The starting design was a helical minibinder of 74 residues, modelled with its first and third helices lying against a largely helical face of the bacterial UPF0178 protein D1F64_03540.

Target: MTEIFVDADACPVKDEVVRVGERHGLVMHFVSNQWMRLDDSPLVKRVIVPDGPDMADDWIVEHIAGADVAITTDIPLAARCMEKAARVLGPTGKPFTEDSIGMALAMRELHQQLRDSGEMMGGNRGFTRQDRSRFLSALENMVQAAKRG

Starting binder: SEEERELKRLNRKFFLLAIRFTRIMKNGGSKEQKEALIRDMRELREEYRNFPDQTEGVKMRIIILTAFIELLKQ

Predicted structure:
């Protein structure tokens, strides 16, 4: 049975995930090293992991399976989930595909090997109402696909 | 579409090799693991070189595999 795993650090679509997951009766795991304000739904599970690099990522990968859906912007996490045949969707409604994820991972790794410094500017580009709507449609489609096989 | 299916097969191989590369760069790897990955990357690179439609995506993957091989030799 399909479950949803959310990399919940700075996730702007938690309400949208709950809305789709509740409609389909799916367990939803919101994973973070920080406390999260979430609905009291019995399908919503808060998973608080210890501080440390990759702690949330490792938890998600350990528990996710091929029928499941992950929500994340993190390319290495997305790749690890997809290696287990799970489907992965970003908060802006863009799914990761096998064709695109290999290139994205490879380019990230090359940049990391060639440039061992350089800080990514923090903060999100503006998250729009259109992003939210696109995410809802994409998650609905992805959940329906996951449930079929 | 036979060419599309073949390209997807190669791109899946590329994806899995990129995961193996990332793991070695993060966690280290034995000499045997690095040599095996180099062999697999050389094989995939040749499959891309022989692919009929040399799109920008195919060409970039060849370049990336070459760079990965050189990094593994270090």
């Amino acid at each position: 049975m399909t479950e949803i795993f959310v990399d919940a650090d700075a996730c702007p679509v938690k309400d949208e995930v709950v809305r789709v997951g509740e409609r389909h009766g799916l367990v939803m795991h919101f994973v973070s090293n920080q406390w999260m304000r979430l609905d009291d739904s019995p399908l919503v599970k808060r998973v608080i992991v210890p501080d440390g690099p990759d702690m949330a990522d490792d938890w998600i990968v350990e528990h996710i399976a091929g029928a499941d859906v992950a929500i994340t912007t993190d390319i290495p996490l997305a790749a690890r989930c997809m290696e287990k045949a799970a489907r992965v969707l970003g908060p802006t409604g863009k799914p990761f595909t096998e064709d695109s994820i290999g290139m994205a991972l490879a380019m990230r790794e090359l940049h990391q090997q060639l440039r061992d410094s350089g800080e990514m500017m923090g903060g999100n580009r503006g998250f729009t109402r259109q992003d939210r709507s696109r995410f809802l449609s994409a998650l609905e489609n992805m959940v329906q696909a996951a449930k079929r096989g | 579409s036979e060419e599309e299916r073949e390209l997807k097969r190669l791109n899946r191989k590329f994806f899995l090799l990129a995961i193996r590369f990332t793991r070695i760069m993060k966690n280290g790897g034995s000499k045997e693991q690095k040599e095996a990955l180099i062999r697999d990357m050389r094989e995939l690179r040749e499959e891309y070189r022989n692919f009929p439609d040399q799109t920008e995506g195919v060409k970039m993957r060849i370049i990336i595999l070459t760079a990965f091989i050189e990094l593994l030799k270090q």

Structures and binding effects alike were computed, not measured. From binder helix 1, F14 and F15 covered the target surface around G102, while R12, R23 and K26 formed salt bridges to target E98, E83 and D54, respectively. Helix 3 laid M60, I64 and F68 along a nonpolar strip made by target M103, A106, M107 and L110. Each variant was built on the best design so far, the parent, and compared with it.

The first mutation, F21W, enlarged a helix 1 ring that rested against target E109. Following this change, the complex showed essentially unchanged predicted binding. The tryptophan lay against the same glutamate and apparently gained nothing from its extra surface, while binder I64 lost touch with target M107. The starting design remained the parent.

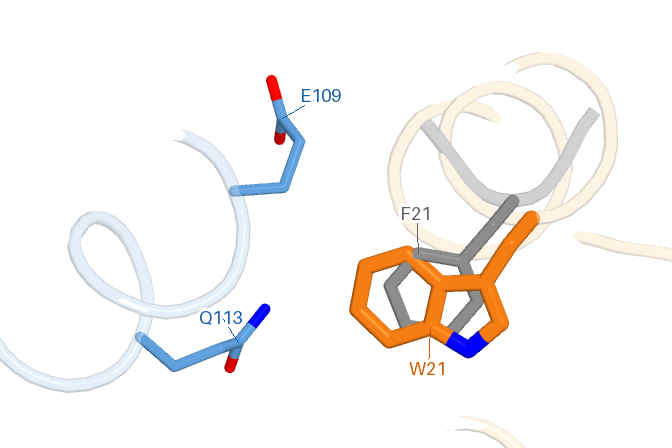
F21W beside target E109 and Q113, with the old side chain in gray, the new one in orange and target residues in blue. Each close-up shows one of several predicted models, with close polar atoms joined by dashes; a bond that most other predictions lack is treated as absent in the text.

R12H and L71F replaced the arginine paired with target E98 and a helix 3 leucine touching target Q113. Together they seemed to diminish the modelled affinity, and neither was kept. The phenylalanine added a contact with target L110, but the histidine found no stable partner. A shorter, mostly neutral side chain is a poor substitute in a salt bridge, which may explain the loss, though the two effects were not separated.

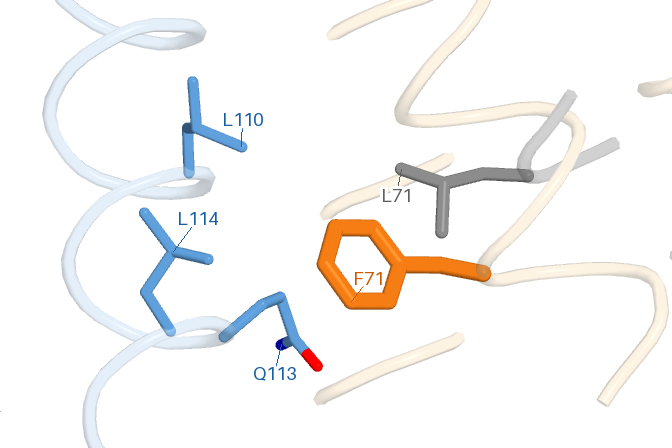
L71F with target L110, Q113 and L114.

F21L removed the ring lying on target E109, and L71E put an acid in place of the leucine beside target Q113. Introduced into the binder, the pair gave a predicted affinity that was severely compromised, and it was discarded. The binder could no longer be placed reliably, so there were no new contacts to read. A carboxylate near target E109 and L110 could be unfavorable, as could losing the ring.

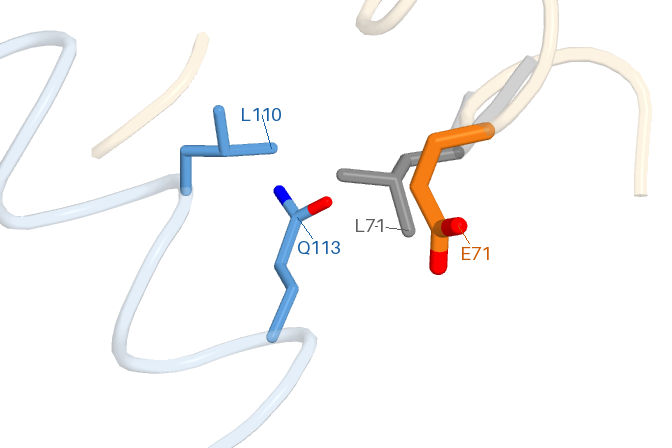
L71E with target L110 and Q113.

I19V shortened a helix 1 side chain touching target E83, while F68W enlarged the ring seated on target A106 and L110. The combination greatly weakened computed binding and was dropped. The valine only grazed the target, the tryptophan held target A106 but not L110, and binder R12, F21 and M25 all lost packing. Such scattered losses suggest that the binder sat differently, perhaps because the indole fitted poorly.

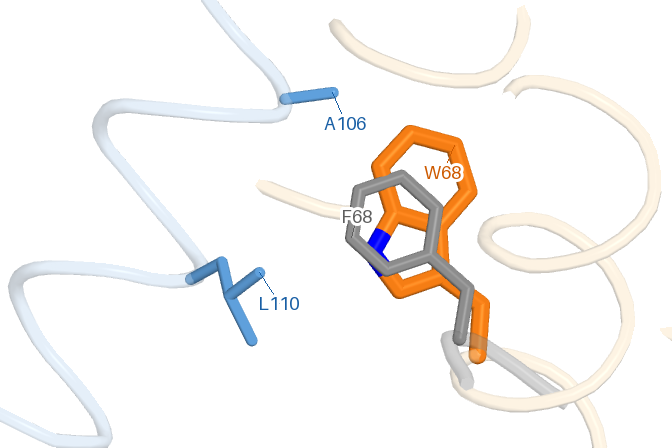
F68W with target A106 and L110.

L71M exchanged the leucine against target Q113 for a more flexible nonpolar chain. Afterward, the complex was predicted to bind about as well as before, and the parent stood. The methionine reached target L110 as well as Q113, but this additional contact brought no evident benefit.

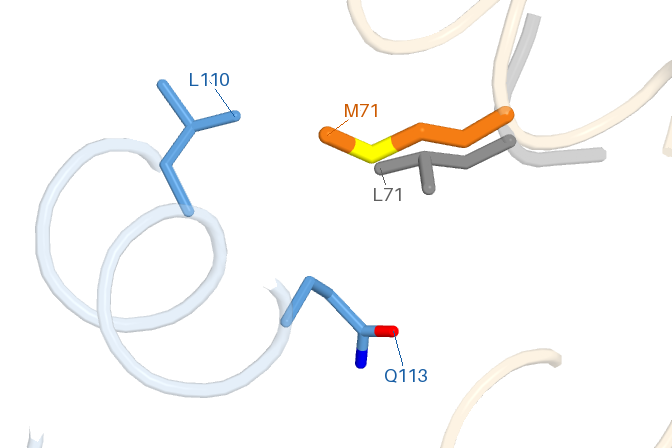
L71M with target L110 and Q113.

R12Y and R23V replaced the arginines that bridged to target E98 and E83. The pair appeared to lower the predicted affinity and was set aside. Neither new side chain engaged the target consistently. Leaving these glutamates without their positive partners was the likely cost, although its division between the two sites is unknown.

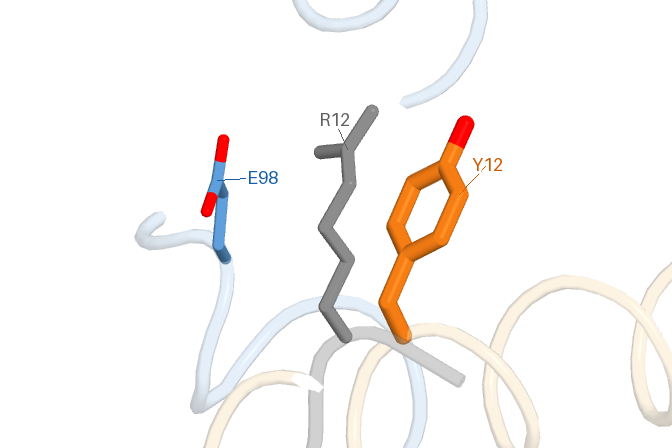
R12Y with target E98.

F68Y added a hydroxyl to the ring on target A106 and L110, and L71I moved the branch point of the side chain on target Q113. With both in the binder, the expected affinity was compromised, so the parent was retained. The tyrosine kept its packing and hydrogen bonded to the backbone of target A106, the isoleucine still met Q113, and binder A67 gained target L110, although binder R12 packed less closely on target E98. These contacts do not readily explain the decline.

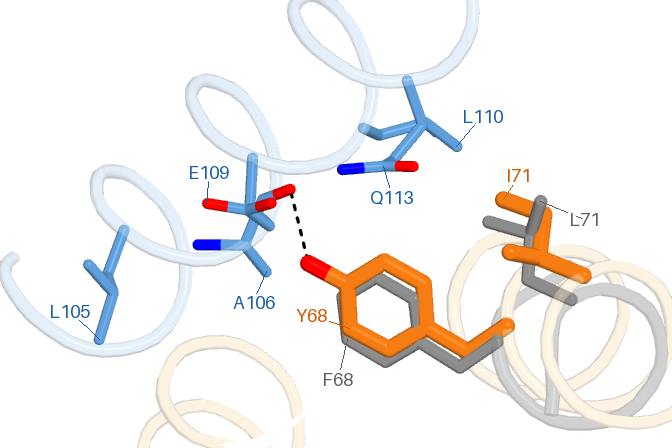
F68Y and L71I with target L105, A106, E109, L110 and Q113.

A18K replaced a helix 1 alanine that just brushed target G102 and L105, and F21Y added a hydroxyl to the ring on target E109. These mutations sharply weakened predicted binding and were not kept. No dependable binding geometry emerged. Since position 21 had accepted tryptophan, the lysine is the likelier culprit, plausibly by forcing a long, charged chain into a tight nonpolar space, but it was not tested alone.

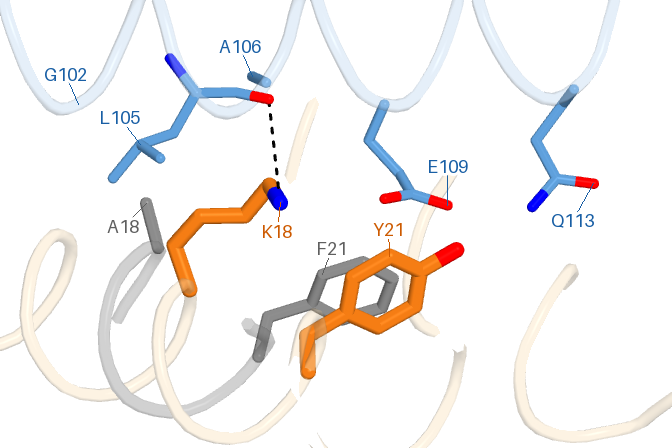
A18K and F21Y with target G102, L105, A106, E109 and Q113.

L16F enlarged a helix 1 leucine that made only glancing contact with target E83. Following the mutation, modelled binding was much the same, and the parent stayed. The ring was no more engaged than the leucine, as one might expect at the rim of an interface. Binder R12 lost its packing on target E98 without an evident penalty.

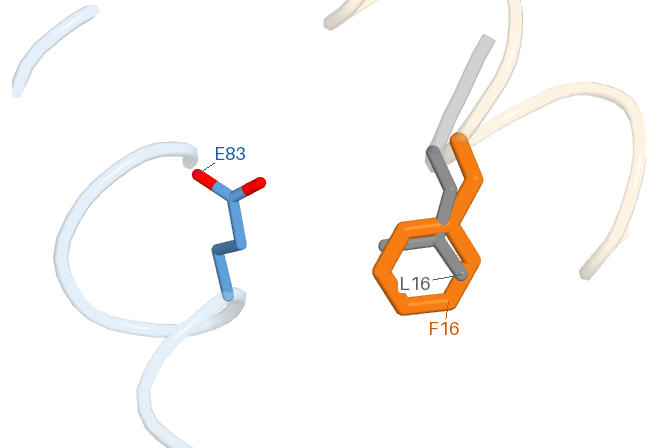
L16F with target E83.

N11Q lengthened a helix 1 amide that skimmed target E98 and D99. It came with R61K, at a helix 3 arginine that hydrogen bonded to the backbone of target D99 and leaned on M103. The pair seemed to enhance the predicted affinity, and this variant became the parent. The glutamine packed against target D99 and hydrogen bonded to it, while the lysine formed a salt bridge to the same aspartate and still touched M103. Closer engagement of this acid from both helices probably underlay the gain, though either mutation could have supplied most of it.

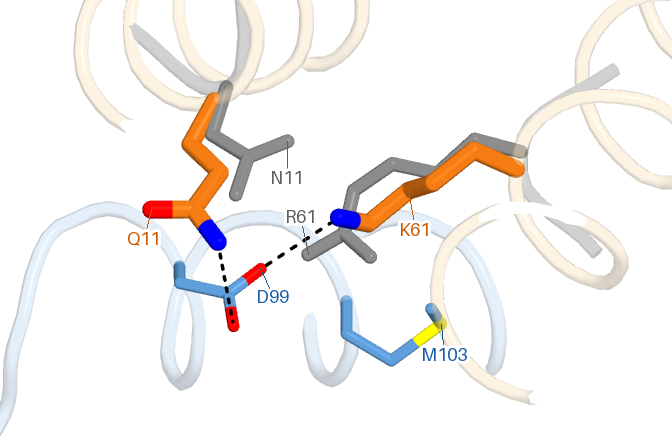
R61K and N11Q with target D99 and M103.

I19V trimmed the isoleucine that now lay on target A79 and E83, and R23M removed the charge paired with E83. Introduced together, they gave a lower computed affinity and were rejected. The valine shifted to target L105, the methionine made no lasting contact, and binder F15 came away from target M82 and E98. Both the missing salt bridge and looser packing along helix 1 may have contributed.

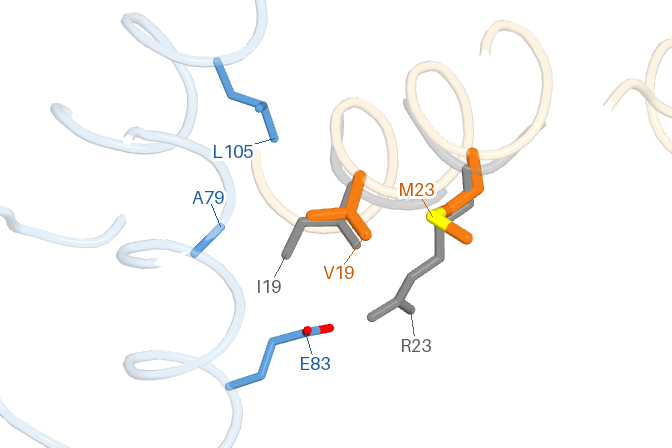
I19V and R23M with target A79, E83 and L105.

M25N and M60Y replaced two methionines, the first lying on target E109 and Q113 and the second on target M103. They left predicted binding about where it was and were not carried forward. The asparagine and binder T22 both hydrogen bonded to target E109, and the tyrosine and binder F14 both touched target M103. However, position 25 gave up its packing and binder I64 lost target M107, so gains and losses may have cancelled.

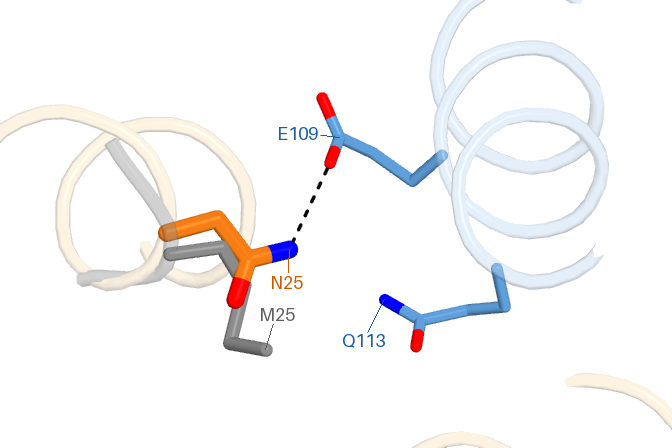
M25N with target E109 and Q113.

I64S and F68T put small polar groups on helix 3, where the isoleucine had touched target M103, A106, M107 and L110, and the phenylalanine had shared A106 and L110. Following these mutations, predicted binding was drastically impaired, and the variant was abandoned. The binder had no well-defined placement on the target. Serine and threonine presumably could not cover the nonpolar strip that the larger side chains had buried.

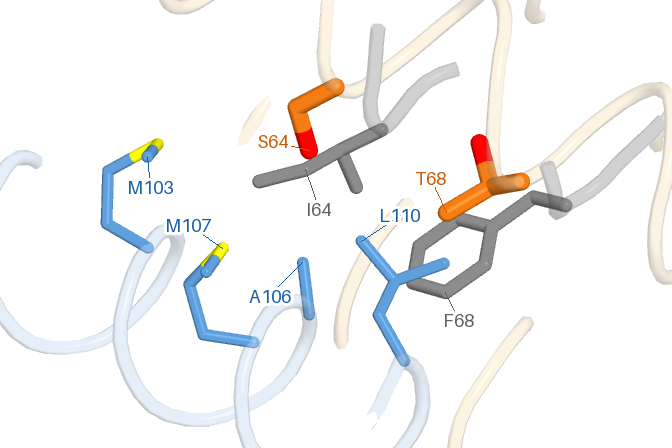
I64S and F68T with target M103, A106, M107 and L110.

I19L swapped the isoleucine on target A79 and E83 for its isomer. This mutation appeared to raise the modelled affinity, and it joined N11Q and R61K in the parent. The leucine kept target E83 and exchanged A79 for L105, while binder I64 lost target M107. Shape probably mattered here: valine had also reached L105 in one variant, but only leucine packed against both L105 and E83. Leucine's greater preference for helices may also have helped.

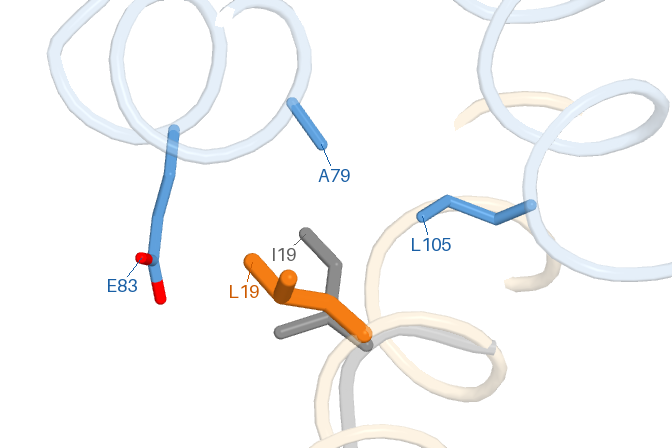
I19L with target A79, E83 and L105.

R12K and K61R conserved the charges of the residues salt bridged to target E98 and D99. In the binder, the pair gave a reduced predicted affinity, so the parent was kept. The lysine at 12 touched target E98 without bridging to it, the arginine at 61 returned to the backbone of target D99, and binder F15 lost target E98. With both salt bridges gone, it seems that the reach and geometry of a cation mattered as well as its charge.

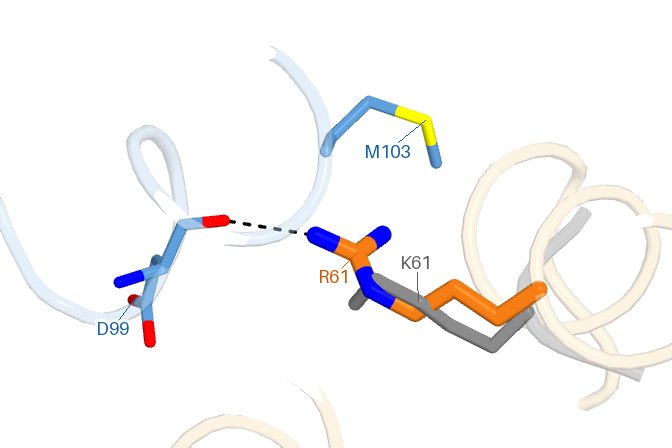
K61R with target D99 and M103.

Q11N shortened the amide hydrogen bonded to target D99, and M25K replaced a methionine resting on target Q113. The two left computed binding roughly unchanged, and the parent stood. The asparagine still touched target D99 but made no hydrogen bond, the lysine only grazed target E109, and binder F15 lost target G102. The hydrogen bond may have been dispensable, or the lysine may have offset its loss.

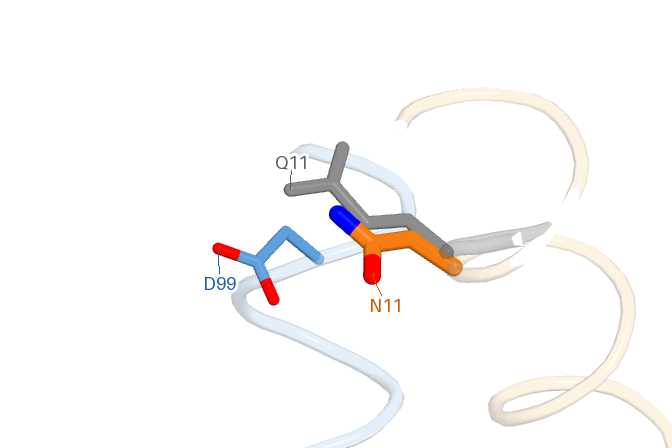
Q11N with target D99.

M25K, again replacing the methionine on target Q113, was then combined with I63E, at a helix 3 position with no persistent target contact. The pair strengthened predicted binding, and both were adopted. The lysine lay only loosely near target E109 and Q113, the glutamate stayed off the target, and binder F68 gained a contact with target E109. These contacts leave the gain largely unexplained. Longer-range electrostatics or a small shift of helix 3 are possible, and neither mutation can be credited alone.

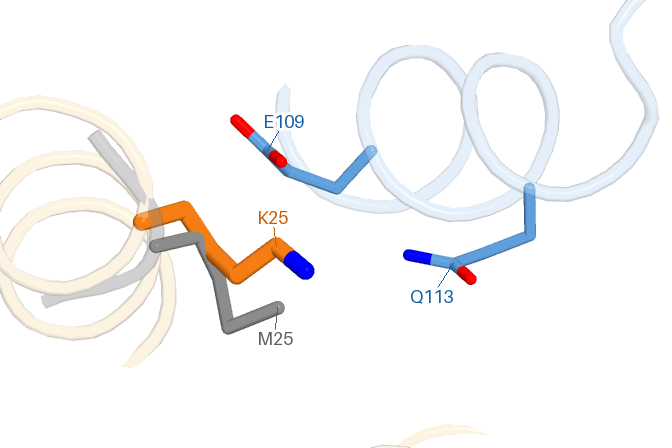
M25K with target E109 and Q113.

That variant was the best of the run. It carried N11Q, I19L, M25K, R61K and I63E, had a confidently modelled interface, and was predicted to bind far better than the starting design.

Final binder: SEEERELKRLQRKFFLLALRFTRIKKNGGSKEQKEALIRDMRELREEYRNFPDQTEGVKMKIEILTAFIELLKQ

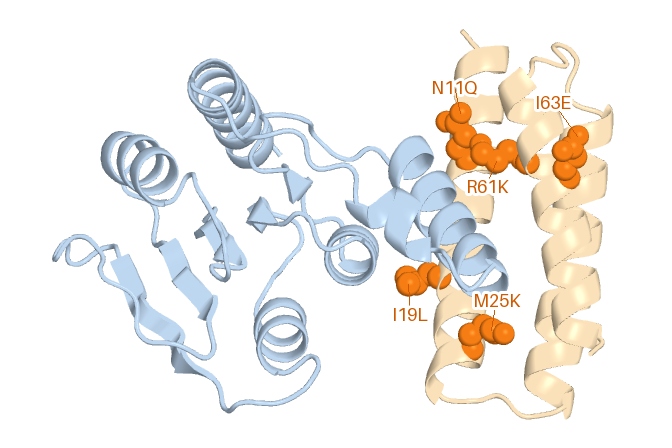
The final complex, with the target in pale blue, the binder in pale orange and the side chains that differ from the start as orange spheres.

Against this target, the predictions favored a nonpolar core flanked by well-placed positive charges. On binder helix 1, F14 covered target G102, M103 and A106, and F15 lay among target A79, M82, I101 and L105, though neither ring was varied. Alanine at 18 and leucine at 19 met target L105, and that leucine was the only gain traced to a single mutation. On helix 3, I64 and F68 covered target A106 and L110. Around this core, the favored arrangement set binder R12 against target E98, R23 against target E83, and K61 and Q11 against target D99, with the untested K26 bridging to target D54. Binder K25 and E63 helped as a pair, for unclear reasons.

The edges were more permissive, accepting tryptophan at binder position 21, phenylalanine at 16 and methionine at 71 without predicted gain. The warnings all came from paired mutations, so they are less certain for any one site. They argued against replacing the binder's arginines at 12 and 23, putting a long charged chain at 18, shrinking 19 to valine, placing an acid at 71, substituting tyrosine or tryptophan at 68, and making 64 and 68 small and polar.